Mutations in a helical minibinder against a CENP-V/GFA domain protein

The starting design was a 63-residue minibinder that laid two helices against a CENP-V/GFA domain-containing protein from Gammaproteobacteria. All structures and outcomes here were computed, so each verdict reflects a predicted interface and not a laboratory measurement.

Target sequence: MKGSCNCKSISFSASQQIKAFVNCHCNLCRKMNGSSFSTYVVVPENEFSITGQSLSSFKVSEHATKHFCTRCGTPIFNTNPKLAGLIIIHLGAIDSNLEINPAVNIFCESQLEWVDKISGLKCFEQGLA

Starting binder: QSPYEELDELLDKAVEMYRDFIENDPNADSPEGEKKGAAMIIFILILQAMADQLEEEERRRQQ

Co-folded model of the target and the binder:
Amino acid sequence: MKGSCNCKSISFSASQQIKAFVNCHCNLCRKMNGSSFSTYVVVPENEFSITGQSLSSFKVSEHATKHFCTRCGTPIFNTNPKLAGLIIIHLGAIDSNLEINPAVNIFCESQLEWVDKISGLKCFEQGLA
Amino acid sequence: QSPYEELDELLDKAVEMYRDFIENDPNADSPEGEKKGAAMIIFILILQAMADQLEEEERRRQQ
Repeated sequence: MKGSCNCKSISFSASQQIKAFVNCHCNLCRKMNGSSFSTYVVVPENEFSITGQSLSSFKVSEHATKHFCTRCGTPIFNTNPKLAGLIIIHLGAIDSNLEINPAVNIFCESQLEWVDKISGLKCFEQGLA
Repeated sequence: QSPYEELDELLDKAVEMYRDFIENDPNADSPEGEKKGAAMIIFILILQAMADQLEEEERRRQQ
């Protein structure tokens, strides 16, 4: 698979062999990513290649470091020092079509009540209408 | 031993179990092995998030 940040100064390639595909609803993921939940694609590090000079990182906790573009702010992937050998990619940075879907939702006790009702909301195909 | 330290040790053990499975189980690359590996990673991610939550709670208590 391939991906990039919004400004395209960062690009990456990764294995088509996805090790895990999950939605995380925990409060930290919601806050640190500014979203209702975060969707992660886990791949082997030895099959992950990334280029671009605007890549930087921020240590969120003892177990989580976020990697992002300093030019446009796009979050790209997370790492955990205890999980050497795995890369946790933000779905939003992936440009390729994936043939599989997320397998599970984790931390559902923190899930926003309306999230399971998204498909029932009115849908505008292009912004308005 | 604190709840954070207990989770941190459990996380270490879960990672060790995952690595042992990937490196040593002859069926790790089979369809069944891939599902087991994904479940192990999912469990590890849950433990990581639990530990992060306790770390944040402790930080708030010290303010």

On the binder's first helix, Tyr4, Asp8, Leu11 and Asp12 gathered around the target's loop residues His63 and Lys82. On the second, Ile41, Ile42, Ile44, Ile46, Ala49 and Met50 covered a largely hydrophobic target surface including Val22, Leu83, Leu86, Ile106 and Phe107. Further along, binder Gln48, Asp52 and Glu55 hydrogen-bonded to the target's Asn80 and its Ser61 to His63 segment. Each new design was built from, and compared with, the best so far, called the incumbent.

The first design combined Tyr4His, Asp8Tyr and Glu55Lys, and was predicted to bind far more weakly. Tyr4 had rested on target His63, Asp8 had bonded to both His63 and Lys82, and Glu55 had held the backbone of target Glu62. The mutant could not be placed reliably, so the damage could not be traced to any one of these. The start remained the incumbent.

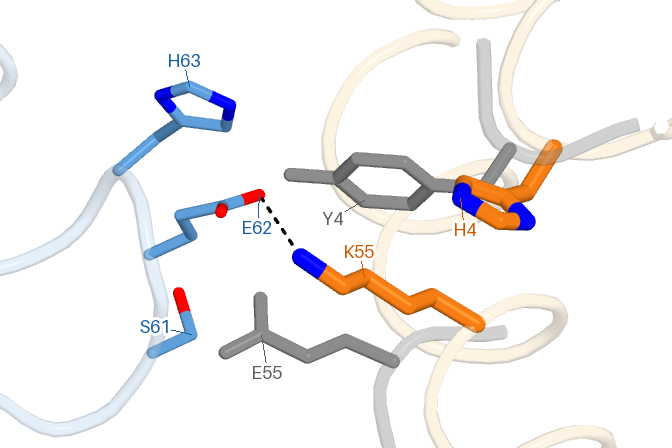
Glu55Lys and Tyr4His near target Ser61, Glu62 and His63, with old side chains in gray, new ones in orange and target residues in blue. Each close-up shows one of several predicted models, with close polar atoms joined by dashes; some don't hold up in repeat predictions, and the text doesn't count them.

Asp52Ser with Glu56Ile was predicted to strengthen binding. Serine kept the hydrogen bond to target Ser61 but gave up the aspartate's contact with Leu28. Ile56 now covered that leucine, whereas Glu56 had had no lasting partner. A hydrophobic neighbour plausibly suited Leu28 better than an acid did, though the mutations were not separated. Both entered the new incumbent.

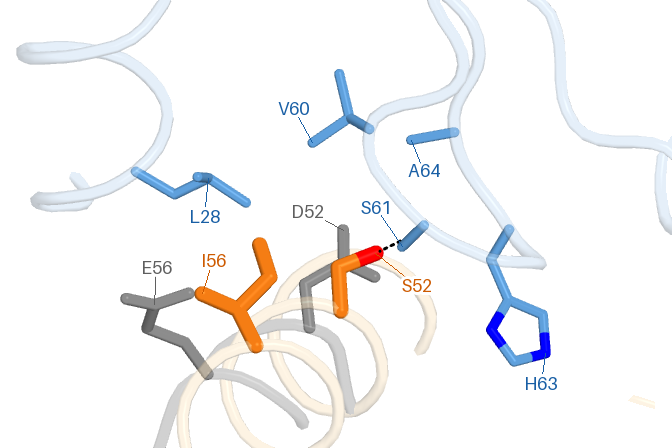
Asp52Ser and Glu56Ile beside target Leu28, Ser61 and His63.

Arg19Phe and Ile46Thr left predicted binding about the same, and neither was kept. On the first helix, Arg19 had hydrogen-bonded to the backbone of target Lys82, while phenylalanine only grazed Leu83 and Ala84. Thr46 held on to target Phe107 but lost Ile106. Renewed contact between binder Gln48 and target His63 may have offset these losses.

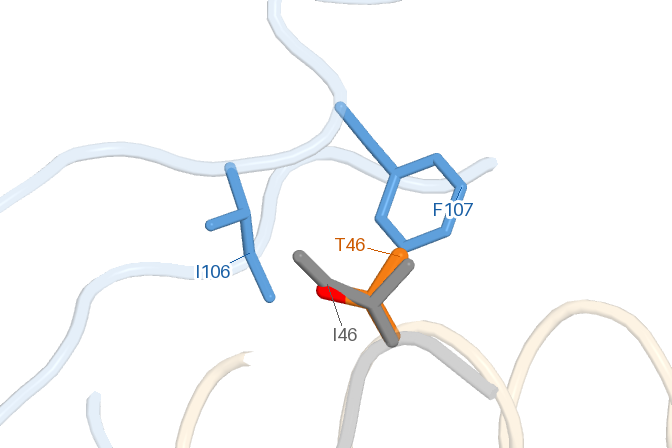
Ile46Thr next to target Ile106 and Phe107.

A design carrying Arg19His, Ile46Ala and Ser52Asp was expected to be a much weaker binder. His19 lost the backbone bond, and Ala46 scarcely reached target Ile106, where isoleucine had covered both it and Phe107. Asp52 bonded to target Ser61 and His63. Uncovering the hydrophobic pair and partly burying a charge may have cost more than the added bond returned.

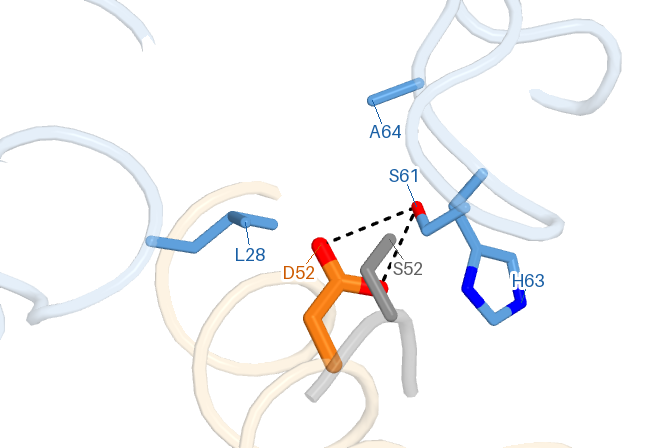
Ser52Asp among target Leu28, Ser61, His63 and Ala64.

Together, Leu11Asn, Ser52Gln and Arg59Val were predicted to weaken binding greatly. Leu11 had lain against target His63 and Lys82, Ser52 had bonded to Ser61, and Arg59 to the backbone of Val60. No dependable arrangement emerged for the mutant, so disruption of those contacts was only a likely explanation.

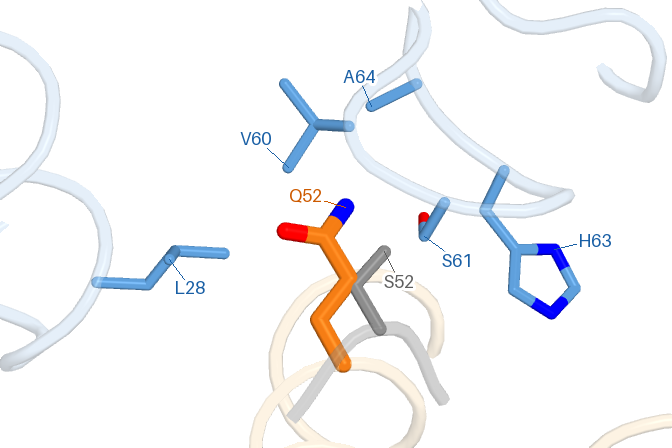
Ser52Gln with target Leu28, Val60, Ser61 and His63.

With Arg19His, Ile42Thr and Ser52Ala, the binder was predicted to bind more weakly. Ile42 had nestled against the target's strand residues Val22 and Val104, which the smaller, more polar threonine merely brushed. His19 and Ala52 each gave up a hydrogen bond, to the target's Lys82 backbone and Ser61 respectively. Any of these losses could have contributed.

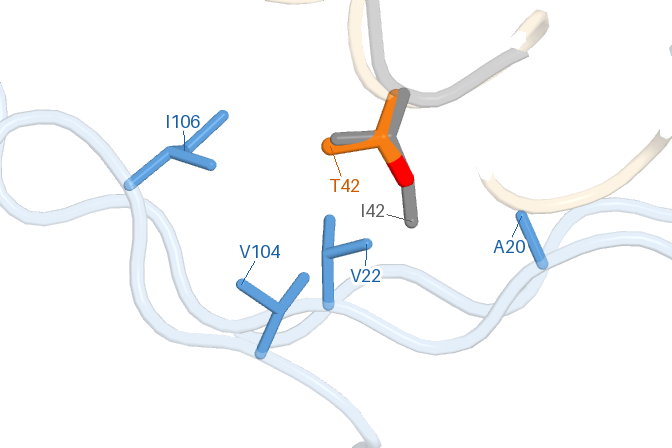
Ile42Thr facing target Ala20, Val22, Val104 and Ile106.

Pairing Arg19Met with Gln53Glu made no appreciable difference to predicted binding, and the incumbent stood. Methionine traded the bond to the Lys82 backbone for glancing contact with target Leu83 and Gly85, and Glu53 sat more loosely on target Leu28 than glutamine had. Neither original contact appeared essential.

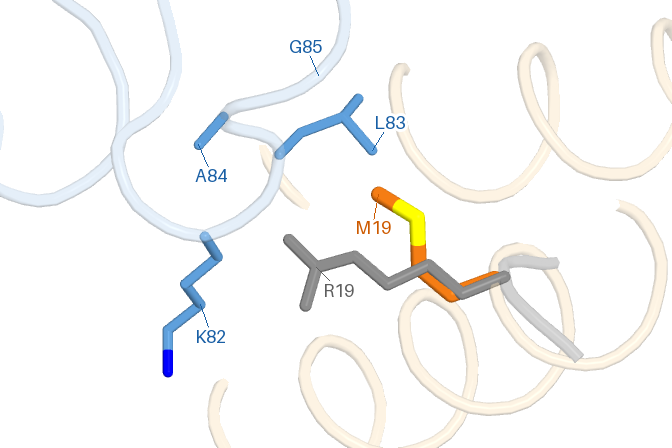
Arg19Met alongside the target stretch from Lys82 to Gly85.

Arg19Trp and Leu45Trp gave a design expected to bind much more weakly. Trp19 reached target Ala84, Gly85 and Leu86, and Trp45 spread over Val22, Tyr40 and Ile106 as well as the leucine's old partner, Ile88. However, the binder shifted, and its Asp8 lost a hydrogen bond and its Leu11 a packing contact, both with target His63. The bulky rings probably made room for themselves at the expense of the wider fit.

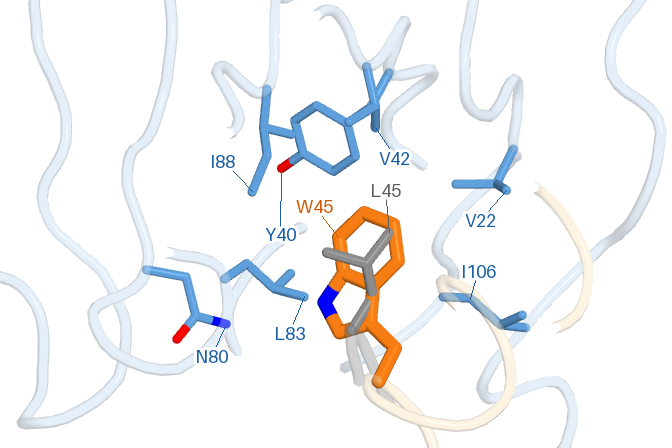
Leu45Trp amid target Val22, Tyr40, Ile88 and Ile106.

Predicted binding was essentially unchanged by Val15Ala, Gln48Ser and Ser52Gly, so this design was set aside. Ala15 still met target Lys82, and Ser48 kept the bond to Asn80 while touching His63. Glycine lost the bond to target Ser61, but binder Ile41, Ile44 and Leu45 gained contacts at Lys82 or Leu83, perhaps in compensation.

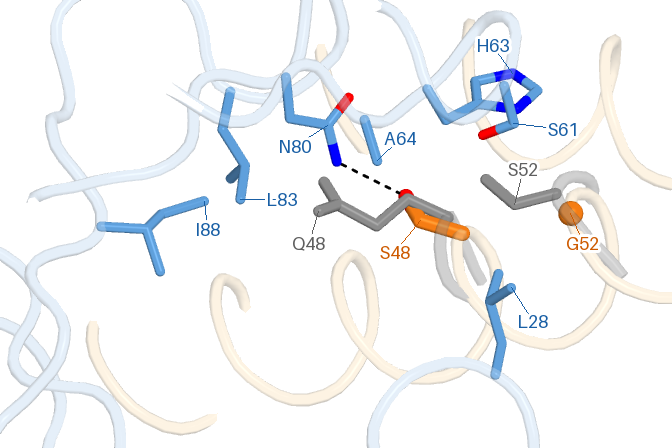
Gln48Ser and Ser52Gly near target Leu28, Ser61, His63 and Asn80.

Leu11Asp with Arg59Val was predicted to weaken binding sharply. Asp11 replaced the leucine's packing with a hydrogen bond to target His63 and a salt bridge to Lys82, while Val59 lost the bond to the Val60 backbone. The new polar contacts may not have repaid the cost of stripping water from a carboxylate. As before, though, positions 11 and 59 changed together, so their effects could not be separated.

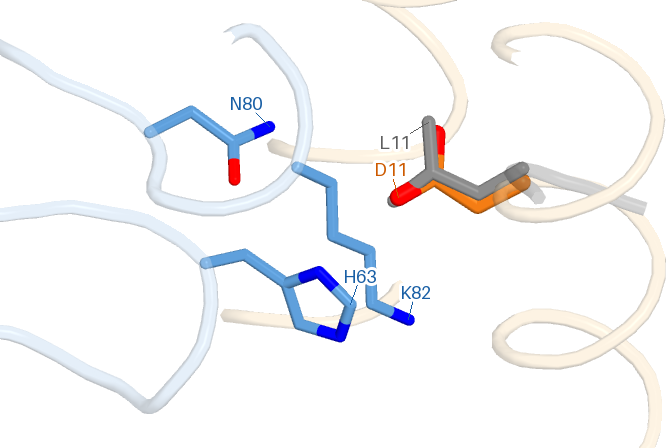
Leu11Asp beside target His63, Asn80 and Lys82.

The combination of Ala38Glu, Ile42Leu and Ile44Leu was expected to make a weaker binder. Both leucines kept their predecessors' partners, and Glu38, like alanine, only skimmed the target around Lys19 and Ala20. These local contacts did not explain the result, although on the first helix Val15 and Arg19 lost touch with target Lys82, and Tyr18 with Leu86.

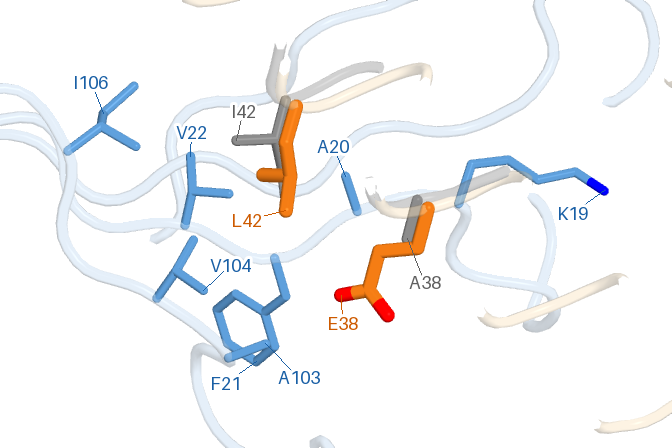
Ile42Leu and Ala38Glu near target Lys19, Ala20, Val22 and Val104.

A design with Gln48Ser and Ala49Ile was predicted to bind more tightly. Ser48 preserved the hydrogen bond to target Asn80. Ile49 kept alanine's contact with target Phe107 and extended to Cys26, suggesting that there had been spare room for a larger hydrophobic group. That was a plausible source of the gain, though Ala49Ile was never tried alone. This design became the incumbent.

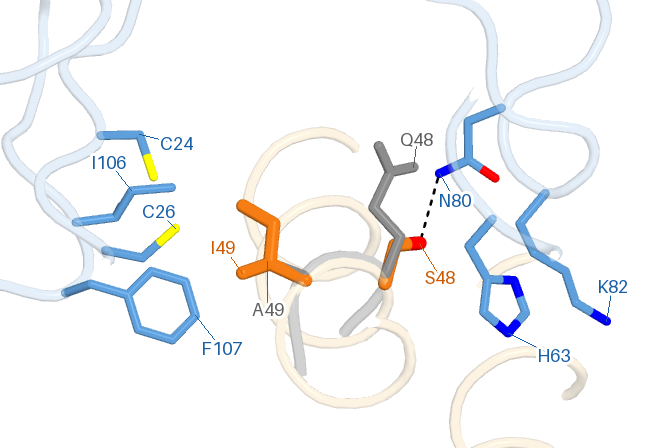
Gln48Ser and Ala49Ile with target Cys26, Asn80 and Phe107.

Adding Val15Ala, Arg19His and Leu45Met was predicted to strengthen binding. By this stage Leu45 made only faint contact with target Val22, Ile88 and Ile106, whereas methionine settled against Tyr40. Its flexible, unbranched chain may have supplied reach without tryptophan's bulk. Ala15 stayed on target Lys82, His19 brushed Ala84 where arginine no longer had a partner, and binder Ile41 gained Val42 and Leu83. All three mutations were carried forward.

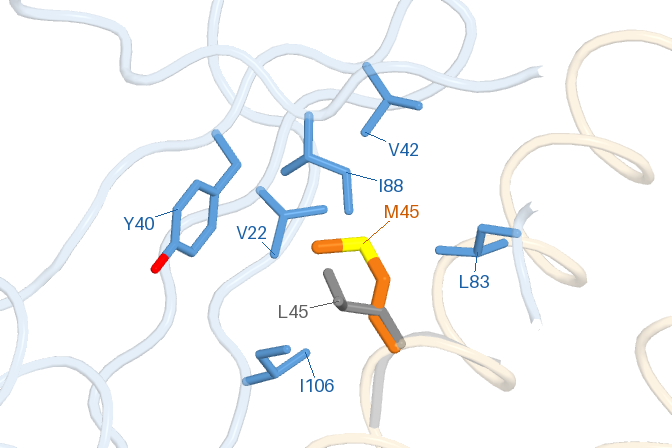
Leu45Met facing target Val22, Tyr40, Ile88 and Ile106.

Glu34Lys, Met45Ile and Ser52Asp produced what was expected to be a weaker binder. Lys34 lost a marginal contact with target Gln17, and Ile45 leaned on Leu83 instead of Tyr40. Asp52 added bonds to target His63, but binder Glu55 came away from Ser61 and the Glu62 backbone. Once more, a better-connected aspartate at position 52 belonged to a less favored design.

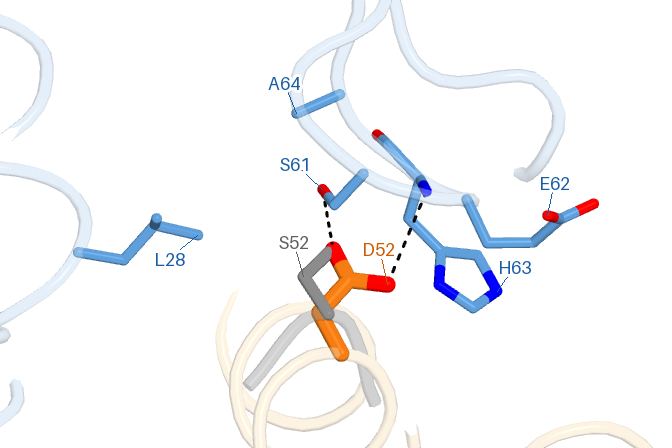
Ser52Asp next to target Leu28, Ser61, Glu62 and His63.

Much weaker binding was predicted for Ser48Gln with Glu55Tyr. Gln48 touched target His63 and Asn80 without serine's hydrogen bond. Tyr55 found no stable partner where glutamate had engaged Ser61 and Glu62, and binder Arg59 lost its bond to Val60. Since glutamine had served at position 48 in earlier incumbents, loosening of this end of the helix seemed the likelier cause.

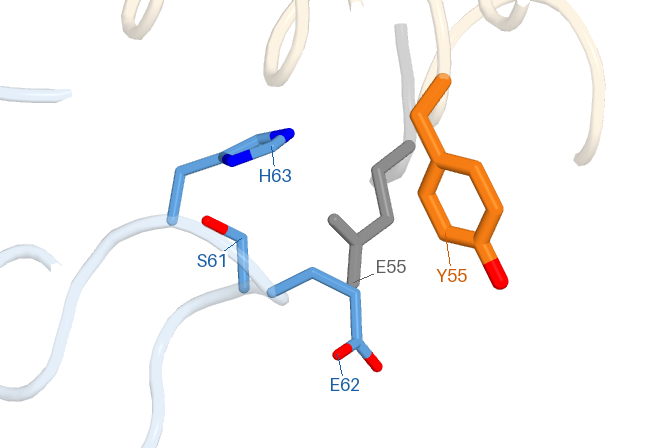
Glu55Tyr beside target Ser61, Glu62 and His63.

Ile44Gln and Met45Arg were predicted to weaken binding severely. Ile44 had lain on target Lys82 and Leu83, and Met45 on Tyr40. The mutant's placement was too uncertain to assign new contacts, but an amide and a charge were presumably a poor match for the hydrophobic middle of the site.

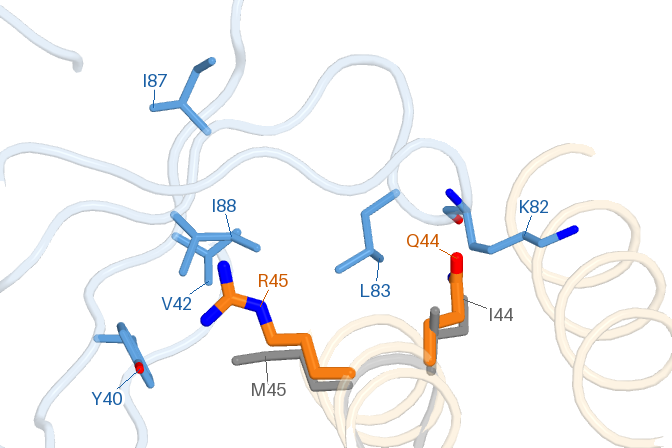
Met45Arg and Ile44Gln, overlaid on the incumbent's pose, near target Tyr40, Lys82, Leu83 and Ile88.

The design bearing Asp8Ala and Glu55Thr was expected to be a far weaker binder. Alanine could not reproduce Asp8's bonds to target His63 and Lys82, and threonine was probably too short to reach the Glu62 backbone. As in the first design, which also replaced both acids, no trustworthy complex was obtained.

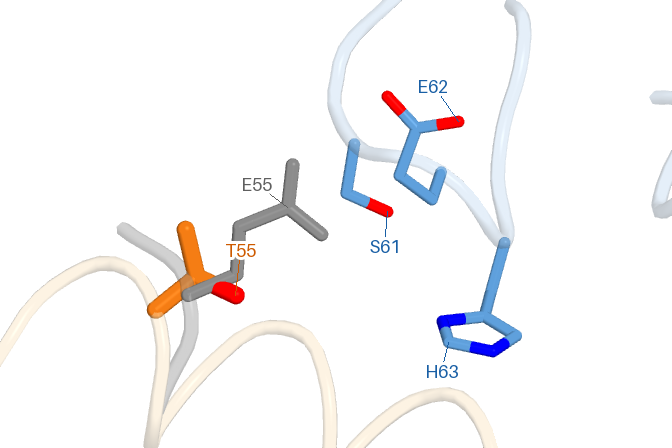
Glu55Thr, superimposed on the incumbent's pose, with target Ser61, Glu62 and His63.

The best design overall carried Val15Ala, Arg19His, Leu45Met, Gln48Ser, Ala49Ile, Asp52Ser and Glu56Ile. It was predicted to bind far more tightly than the start, and its interface was modelled with confidence.

Final binder: QSPYEELDELLDKAAEMYHDFIENDPNADSPEGEKKGAAMIIFIMILSIMASQLEIEERRRQQ

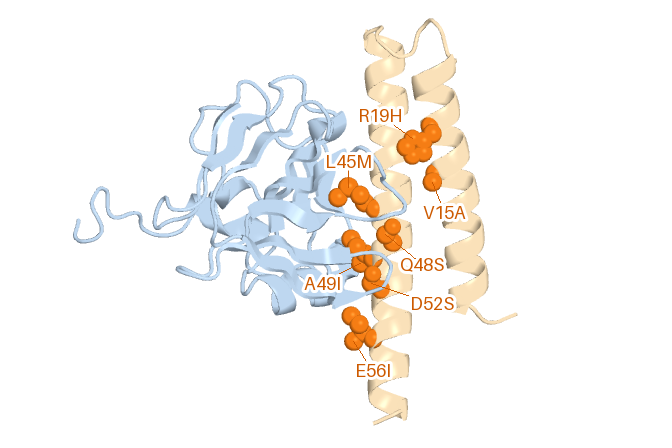
The final complex, with the target in pale blue, the binder in pale orange and side chains that differ from the start as orange spheres.

Overall, the predictions favored a hydrophobic face on the binder's second helix. Ile41 and Ile42 lay on the target's strands, Ile44 on Lys82 and Leu83, and a flexible Met45 on Tyr40. Binder Ile46, Ile49 and Met50 surrounded target Phe107, and Ile56 covered Leu28. Small, neutral serines at positions 48 and 52 sufficed for hydrogen bonds to target Asn80 and Ser61. Position 15 accepted alanine, and position 19 tolerated several side chains.

Around that face, the predictions favored keeping binder Asp8 and a nonpolar Leu11 against target His63 and Lys82. They also favored long polar side chains, Glu55 and Arg59, reaching the target backbone at Glu62 and Val60, despite the like charges of the two glutamates. Because mutations came in groups, these individual roles remained inferences. The changes to avoid were replacing those flanking residues, putting polar groups at positions 42, 44 or 45, crowding position 45 with tryptophan, and returning aspartate to position 52, even where the result was additional contacts.